Interviewer: The target is mitochondrial import inner membrane translocase subunit TIM50, from Pentapetalae.

Target sequence: MAEGKSTDSSLKLKSVINDDDSKDNEEDKGDLPDDLSLEKISLKVPKKKLLILCLGGLLCHRVCIRRGSGNVQTNRRPDASYGSFKVYKRPFCDDFVKFCFERFEVGIWSSAREWYMNDALDGVMRGFRSKLLFAWDQDRCTDSGFKTLENKKKPIFLKQFKQLSALSWCKGQDTSLNTLLIDNDPYKSLLNPSHTAIFPDEYTVDCATDSALGPEGDLRVFLEGLADAKDVPSYVKDHPFGNPAITPLHPDWDFYSKIVRRHSKEPIVN

Starting minibinder: SEDERIIEMVQRSGDLFDRMLDLFDLLENSGDSDAFEAILRELPISDEEKRAFSAWLRRLAETGEFEDILDQILQK

Co-folded model of the target and the binder:
Amino acid sequence: MAEGKSTDSSLKLKSVINDDDSKDNEEDKGDLPDDLSLEKISLKVPKKKLLILCLGGLLCHRVCIRRGSGNVQTNRRPDASYGSFKVYKRPFCDDFVKFCFERFEVGIWSSAREWYMNDALDGVMRGFRSKLLFAWDQDRCTDSGFKTLENKKKPIFLKQFKQLSALSWCKGQDTSLNTLLIDNDPYKSLLNPSHTAIFPDEYTVDCATDSALGPEGDLRVFLEGLADAKDVPSYVKDHPFGNPAITPLHPDWDFYSKIVRRHSKEPIVN
Amino acid sequence: SEDERIIEMVQRSGDLFDRMLDLFDLLENSGDSDAFEAILRELPISDEEKRAFSAWLRRLAETGEFEDILDQILQK
Repeated sequence: MAEGKSTDSSLKLKSVINDDDSKDNEEDKGDLPDDLSLEKISLKVPKKKLLILCLGGLLCHRVCIRRGSGNVQTNRRPDASYGSFKVYKRPFCDDFVKFCFERFEVGIWSSAREWYMNDALDGVMRGFRSKLLFAWDQDRCTDSGFKTLENKKKPIFLKQFKQLSALSWCKGQDTSLNTLLIDNDPYKSLLNPSHTAIFPDEYTVDCATDSALGPEGDLRVFLEGLADAKDVPSYVKDHPFGNPAITPLHPDWDFYSKIVRRHSKEPIVN
Repeated sequence: SEDERIIEMVQRSGDLFDRMLDLFDLLENSGDSDAFEAILRELPISDEEKRAFSAWLRRLAETGEFEDILDQILQK
């Protein structure tokens, strides 16, 4: 499904088992360190926050090429072409990706089908793909059963943090405190804790002067502060970014609340 | 619905998606019936699916809804 297999959640934490019951020898470095040490090292070392990125609209713009008039006209040469699609990387994408891996654990989560996500992924990641904690496609999203308000044929897929429990990285921690989701569409985080996502405006290739990912760009600066913050929700609350989350104050809350009720389920009777 | 079933079918692979684009382009730009039928004939789907697919594409051309369908299928 995701690329989670490429790294390994099979790694064991390295740590010292503090029961003095066993360790009085020097030559055990092969056994105990192999299994328990990896787990204990992970528990002792503060983990970087997890940054979950989408692809289109954030890191690139993918243009479907139809004969006649395509969706977007541009004179810019695409960075890649796959089948019927051209991929245009957002300005500063490579430097931004490098920054993300220096400061965060990074996952990719796209609401696209696997073949469509994979066509762009290697070019956008430029050699960093093997360092991703995961690369998830539509199969990991929750199909809400509803369609968007702006396109009544487009399904609303949700990116629920509960899916993160499949990752060994999440063992023993509350991911709502150290994980940020970035997506252009506020509804993607509808079932996640407050202040765990930001929603930048969509990038398209006709934005020739876009600099949001650059060293002084607003998204880059936001993330530099986040990397050092105490926790994600406090930082996001204090530093609003992009479009607002969907809350009961949203003009269309009557619609979005239906999605929340369908998926919150816990019948009161139990 | 039948439309949702066809939409799921064309998303099974990039090849089927690309053939949908080719077929719709033939309908909209040239009307080349021979080329359309040649591509449709070679799709690895059943004859019933081919008939439903062809009818669906023609409906999209009549209603002008193809771009909305692309937005439905292509998540960012």

Designer: All structures and outcomes here are computed predictions, with no experimental confirmation.

Interviewer: The first design is Asp18Glu + Lys76Glu. The binder's Asp18 hydrogen-bonds to target Ser84, while its terminal Lys76 pairs with target Asp185 but sits near Lys154. Is this an upgrade?

Designer: Yes, a predicted upgrade, and it becomes the baseline. Glu18 keeps that hydrogen bond and also reaches the target's Gly83 and Ser84 backbone. Glu76 forms a salt bridge with target Arg62 and rests against Tyr116. Longer reach and relief from charge repulsion may both help.

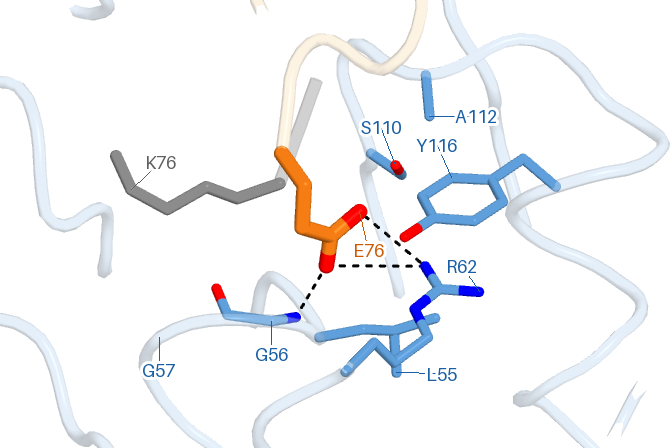
Lys76Glu near target Gly56, Arg62 and Tyr116, with the old side chain gray, the new one orange and target residues blue. These views use one predicted model apiece and draw its polar contacts as dashes; the text goes by what most predictions agree on, which may be fewer bonds.

Interviewer: In binder helix 2, Gly14 grazes target Trp115; in helix 5, Gln72 lies against target Lys153, Lys154 and Pro155. Does Gly14Leu + Gln72Glu improve affinity?

Designer: No, predicted affinity drops, so the baseline stays. Leu14 settles against the tryptophan and Glu72 keeps the same neighbours, forming no salt bridge with either lysine. These contacts don't explain the loss.

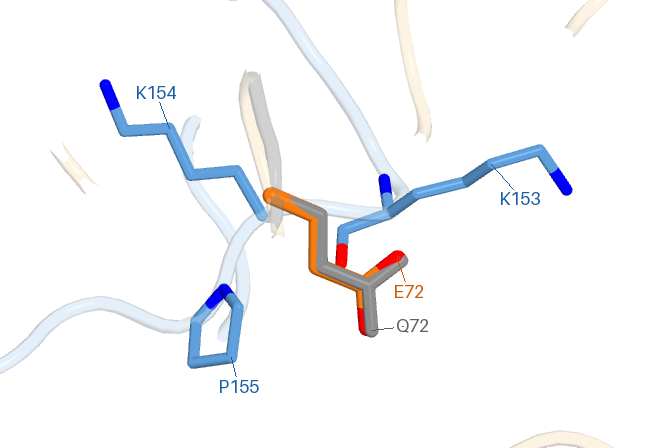
Gln72Glu beside target Lys153, Lys154 and Pro155.

Interviewer: Gln75, in the binder's tail, touches target Ser111, Lys154, Pro155 and Phe157. What does Gln72Ala + Gln75Asn do to complex formation?

Designer: Complex formation is predicted to be favoured, and both swaps join the baseline. Ala72 still touches the target's two lysines. Asn75 adds a side-chain hydrogen bond to target Ser111 and a backbone one to Ala112. Shorter side chains may let this end sit more snugly, though neither swap can take the credit alone.

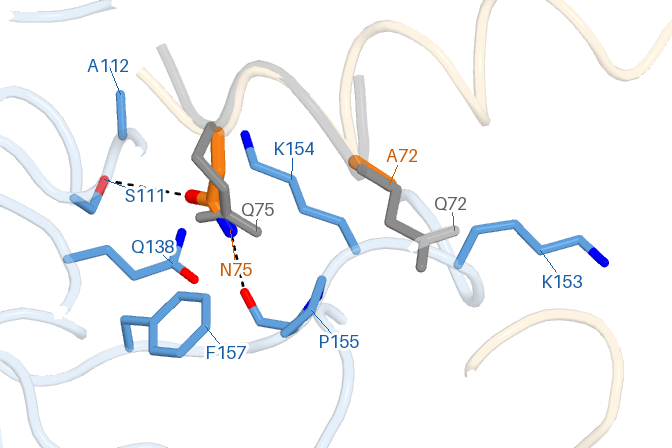
Gln72Ala + Gln75Asn among target Ser111, Ala112, Lys153, Lys154 and Phe157.

Interviewer: Glu18 now hydrogen-bonds to target Ser84, and Glu76 pairs with target Arg62. Does Glu18Leu + Glu76Gln leave binding unchanged?

Designer: No, modelled binding goes down, and both glutamates stay. Leu18 touches target Tyr82 instead, and Gln76 trades the salt bridge for a hydrogen bond. Leucine's side chain cannot hydrogen-bond to a serine, which is a plausible cost.

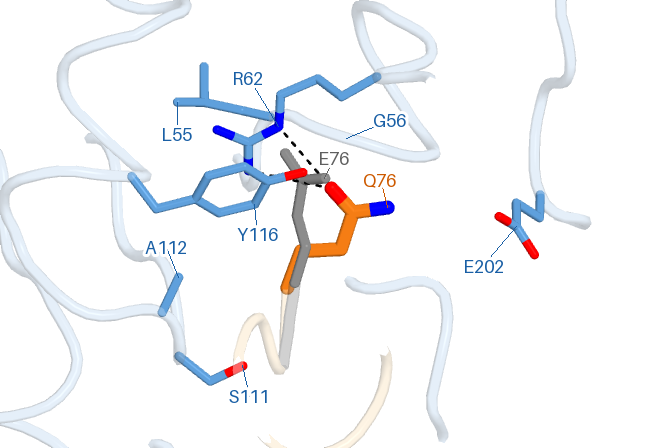
Glu76Gln near target Gly56, Arg62 and Ser111.

Interviewer: In helix 5, Asp68 bonds through its backbone to target Asn151, and Ile69 leans on target Lys153. Is binding lost with Asp68Glu + Ile69Phe?

Designer: No, it's predicted to be preserved, and the baseline stands. Glu68 keeps the backbone bond, and both new residues touch target Lys153. That flexible lysine probably accommodates different shapes.

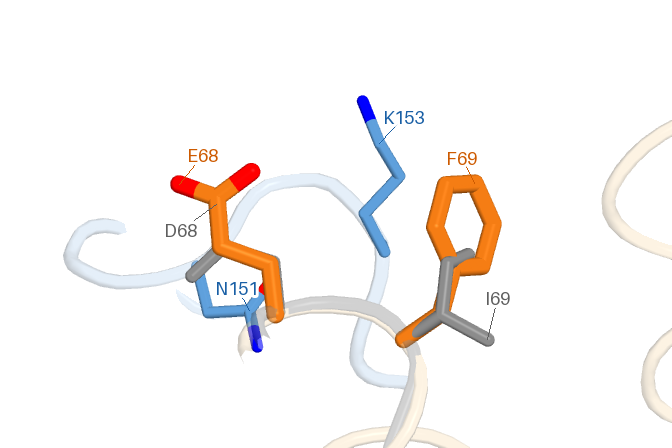
Asp68Glu + Ile69Phe beside target Asn151 and Lys153.

Interviewer: Next is Gln11Ser + Asp25Trp + Glu65Tyr + Asp68Ser. On the target, Gln11 meets Arg113 and Trp115, Asp25 meets Arg67, Glu65 pairs with Lys153, and Asp68 holds Asn151. Is this a stronger or weaker candidate?

Designer: Neither; it seems equivalent in the prediction and isn't kept. Ser11 and Ser68 retain their backbone hydrogen bonds, Trp25 only brushes target Arg66, and Tyr65 has no lasting partner. The salt bridge from binder position 65 looks dispensable.

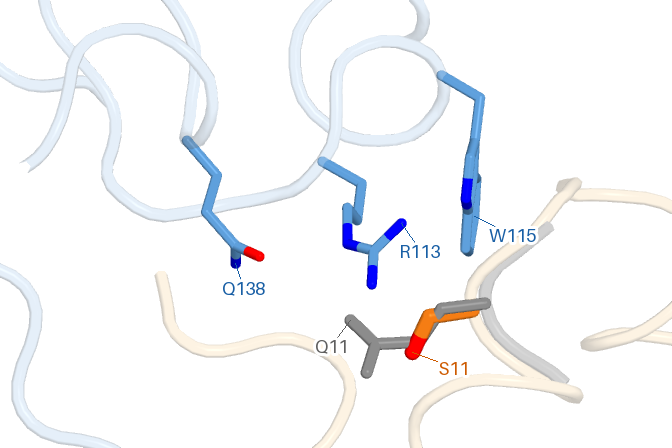
Gln11Ser near target Arg113 and Trp115.

Interviewer: Is Phe24Arg + Asp25Phe + Glu67Phe + Glu76Ser an upgrade? The binder's Phe24 and Glu67 make little contact here, while Asp25 touches target Arg67 and Glu76 pairs with Arg62.

Designer: No, more of a predicted sidegrade, so nothing carries forward. Arg24 bonds to the backbone of target Arg66, which Phe25 skims, and Phe67 lies against target Arg67. Ser76 keeps only target Tyr116. Either the new contacts compensate, or the terminal salt bridge matters less than it appears.

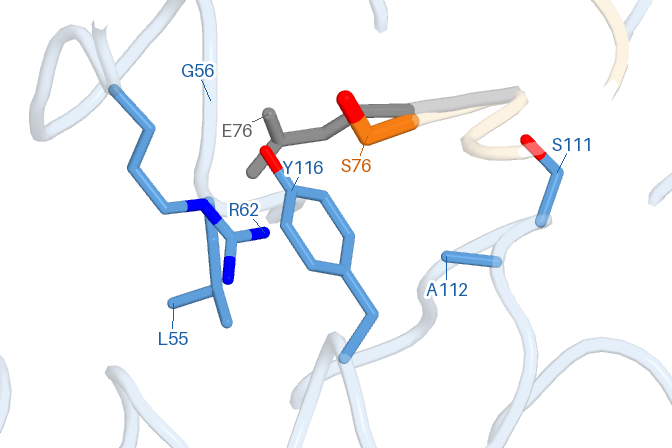
Glu76Ser near target Gly56, Arg62 and Tyr116.

Interviewer: Would Gln11Ser + Ser13Asp + Ala35Glu + Ile69Val improve affinity? Gln11 and Ile69 sit as before, Ser13 in a loop grazes target Trp115, and Ala35 in helix 3 has no steady partner.

Designer: Yes, predicted affinity improves, giving a new baseline. Ser11 now hydrogen-bonds to target Arg113, and Val69 stays on Lys153. Asp13 and Glu35 merely brush target Trp115 and Arg67, but their charge may suit this basic surface. Ser11 also appeared in a neutral design, so it isn't clearly the cause.

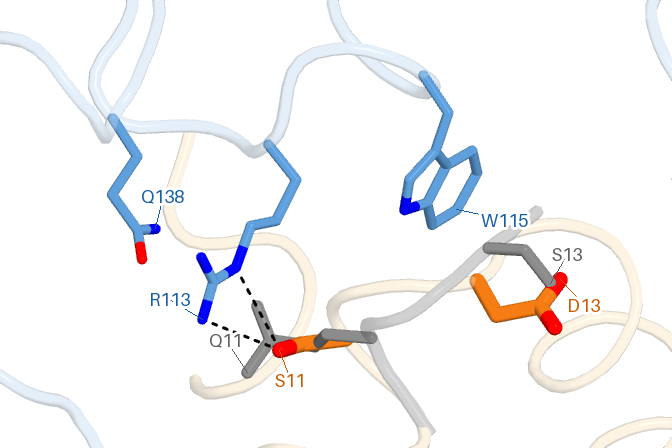
Gln11Ser + Ser13Asp near target Arg113 and Trp115.

Interviewer: Ala72 touches target Lys153 and Lys154, and Asn75 bonds to target Ser111, Ala112 and Pro155. What is expected of Ala72Glu + Asn75Arg?

Designer: Complex formation is predicted to be disfavoured, and the baseline holds. Arg75 reaches target Asp185 but gives up those three partners, while binder Glu76 slips off target Gly56 and Tyr116. The long arginine may displace the tail. Glu72, again without a salt bridge, could share the blame.

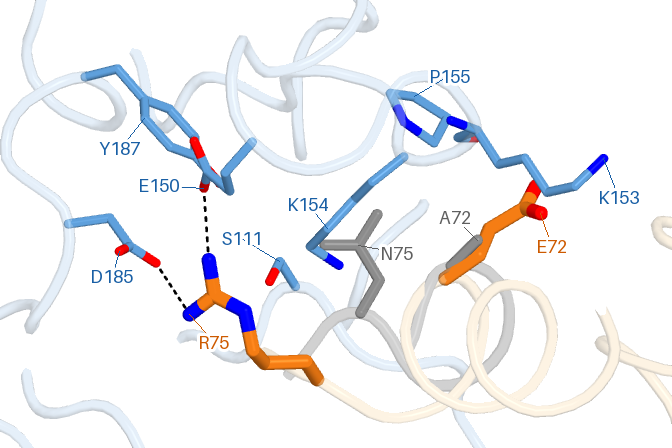
Ala72Glu + Asn75Arg near target Lys153, Lys154 and Asp185.

Interviewer: In helix 2, Leu26 skims target Arg67, and Asn29 bonds to that arginine's backbone. Does Leu26Ile + Asn29Glu leave binding unchanged?

Designer: Yes, unchanged in the prediction, and the swaps are dropped. Ile26 makes fuller contact with the arginine while Glu29 loses touch, perhaps an even trade.

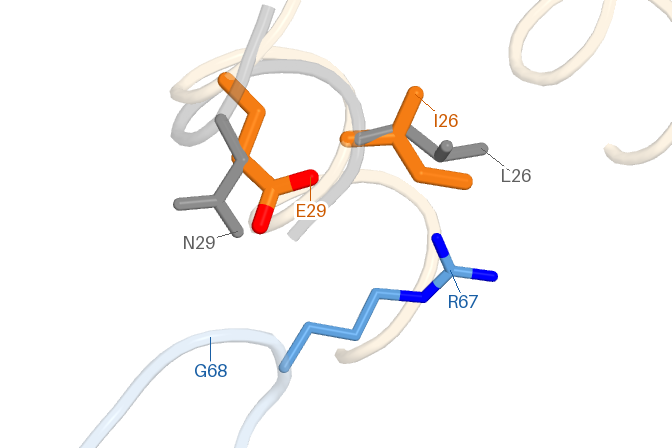
Leu26Ile + Asn29Glu beside target Arg67 and Gly68.

Interviewer: Glu4 in helix 1 pairs with target Lys147, and Leu70 in helix 5 grazes target Arg66. Is binding lost with Glu4Gly + Leu70Ile?

Designer: No, modelled binding is preserved, with no change of baseline. Gly4 loses the salt bridge and Ile70 remains marginal. Exposed charge pairs compete with water, so this one probably contributes little.

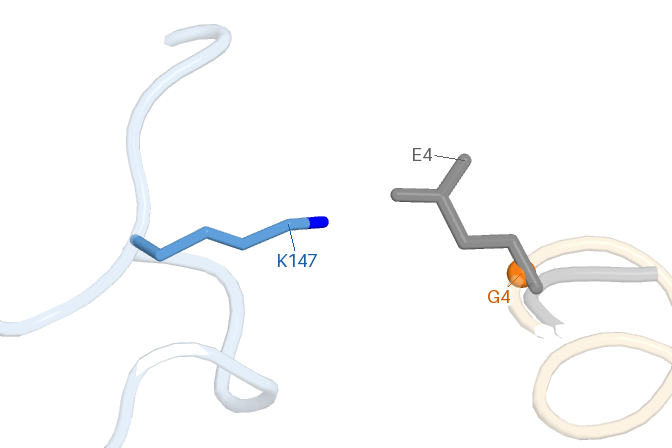
Glu4Gly near target Lys147.

Interviewer: The binder's Arg12 sits against the like-charged target Arg113, and Asp25 engages target Arg66 and Arg67. Would Arg12Tyr + Asp25Glu be stronger or weaker?

Designer: Neither; predicted binding seems equivalent, so the baseline remains. Tyr12 hydrogen-bonds to target Arg113, but binder Glu8 loses its salt bridge there. Glu25 keeps only the pairing with target Arg66. Gains and losses may cancel.

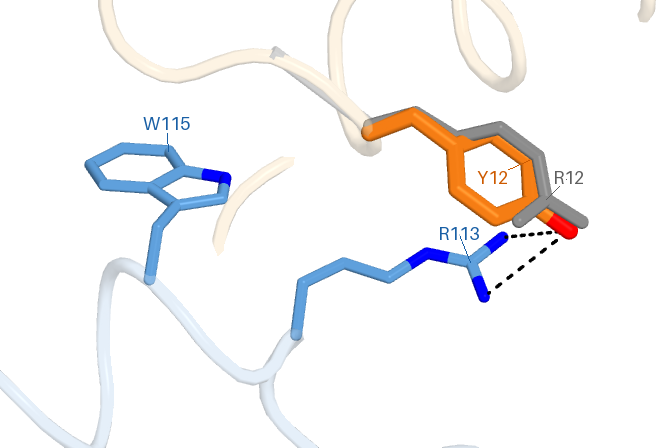
Arg12Tyr beside target Arg113 and Trp115.

Interviewer: With Glu18 on target Gly83 and Ser84, and Ala72 on target Lys153 and Lys154, is Glu18Leu + Ala72Ile an upgrade?

Designer: No, a predicted downgrade, and it is set aside. Ile72 adds contact with target Asn151, but Leu18 again abandons Ser84 for Tyr82. Both Leu18 designs fare worse, which suggests those hydrogen bonds matter, although bulk at binder position 72 may also hurt.

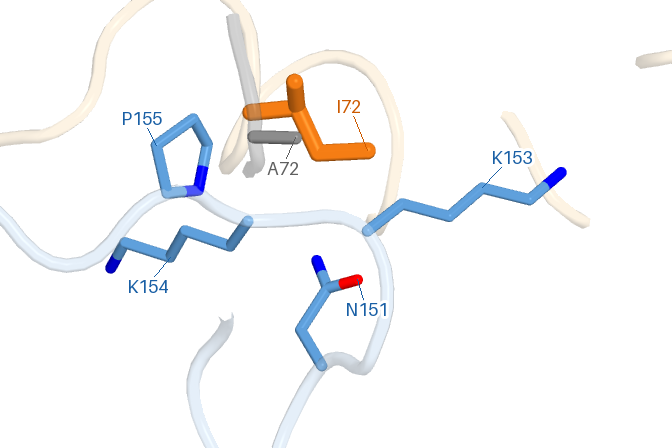
Ala72Ile near target Asn151, Lys153 and Lys154.

Interviewer: Asn75 bonds to target Ser111, Ala112 and Pro155, and Glu76 to target Gly56 and Arg62. Does Asn75Ser + Glu76Pro improve affinity?

Designer: No, predicted affinity is steady, and the old tail stays. Ser75 bonds through its backbone to target Lys154, while Pro76 takes over the patch at target Ser111, Ala112 and Phe157. The tail apparently has another way to fill this site.

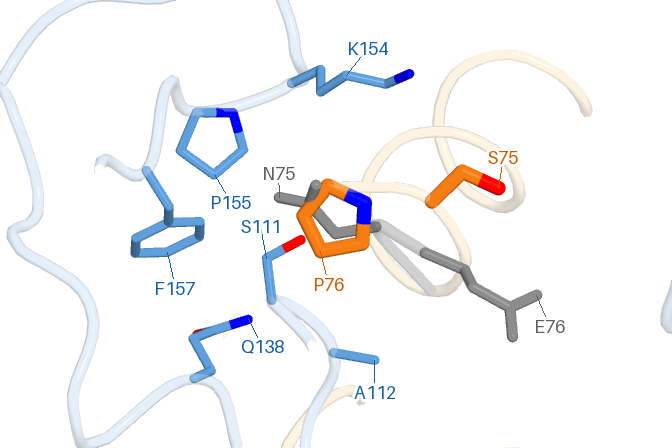
Asn75Ser + Glu76Pro near target Ser111, Lys154 and Phe157, with the old binder laid onto the new pose.

Interviewer: How does Gly14Glu + Leu70Phe + Asp71Ile + Asn75Gln affect the complex? Gly14 and Leu70 only graze target Trp115 and Arg66, Asp71 holds target Asn151 and Lys154, and Asn75 sits as before.

Designer: It is predicted to leave complex formation unaffected, and isn't adopted. Phe70 fits against target Cys64, Arg67 and Phe85, and Glu14 meets Trp115, though near the like-charged Asp119. Ile71 loses the polar contacts, and Gln75 loses the bonds to target Ser111 and Ala112. Aromatic packing may offset these costs.

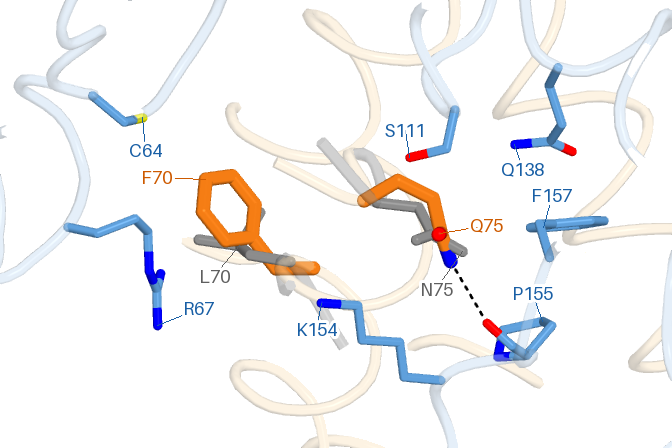
Leu70Phe + Asn75Gln near target Cys64, Phe85, Ser111 and Phe157.

Interviewer: Does Ser11Val + Asp22Asn + Asp25Pro + Glu65Ile leave binding unchanged? On the target, Ser11 bonds to Arg113, Asp22 brushes Arg67, Asp25 pairs with Arg66, and Glu65 with Lys153.

Designer: No, computed binding goes down, so the baseline is retained. Asn22 bonds to target Arg66, but Val11 loses the hydrogen bond to Arg113, and Pro25 and Ile65 hardly engage. Other replacements at binder positions 25 and 65 are tolerated, so I suspect proline strains helix 2, or the combined loss of negative charge is too great.

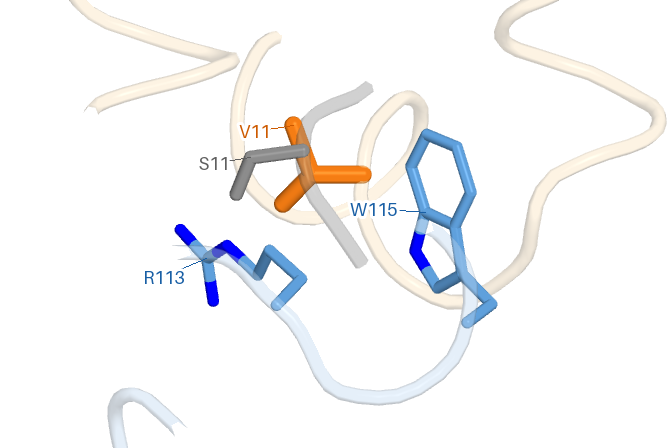
Ser11Val beside target Arg113 and Trp115.

Interviewer: Which design comes out best overall?

Designer: The baseline carrying Gln11Ser + Ser13Asp + Asp18Glu + Ala35Glu + Ile69Val + Gln72Ala + Gln75Asn + Lys76Glu. It is predicted to bind far better than the start, with a confidently modelled interface.

Final sequence: SEDERIIEMVSRDGDLFERMLDLFDLLENSGDSDEFEAILRELPISDEEKRAFSAWLRRLAETGEFEDVLDAILNE

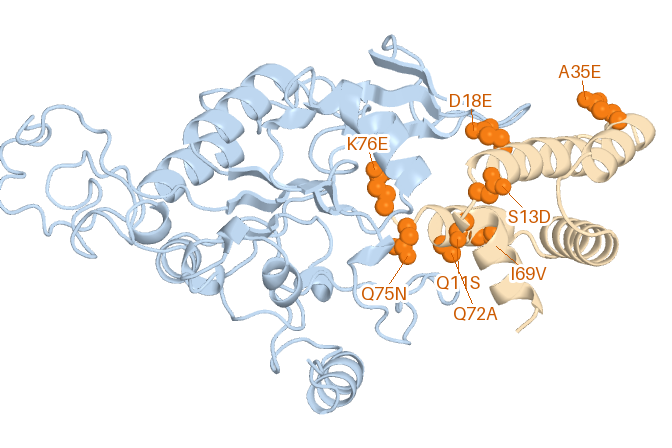
The whole final complex, with the target pale blue, the binder pale orange and side chains that differ from the start as orange spheres.

Interviewer: What does this target want from a binder?

Designer: The predictions favour a hydrophobic centre ringed by polar and acidic residues. The binder's Phe17, Leu21 and Leu74 cover target Cys64, Phe85, Trp115 and Tyr116, though no swap probes them. Around them, the favoured binder residues are Glu18 for hydrogen bonds to target Ser84, a small Ala72 against Lys153 and Lys154, and a compact, polar Asn75 by Ser111 and Phe157. Glu76 suits target Arg62, but serine and proline are tolerated in combination. Binder position 11 holds target Trp115 through its backbone, with serine also bonding to Arg113.

The predictions argue against leucine at binder position 18, glutamate or isoleucine at 72, arginine at 75, and proline within helix 2. Since every swap comes with others, these are inferences. Acidity seems to suit this surface overall, yet individual outer salt bridges appear expendable, and placing a glutamate beside a lysine guarantees no gain.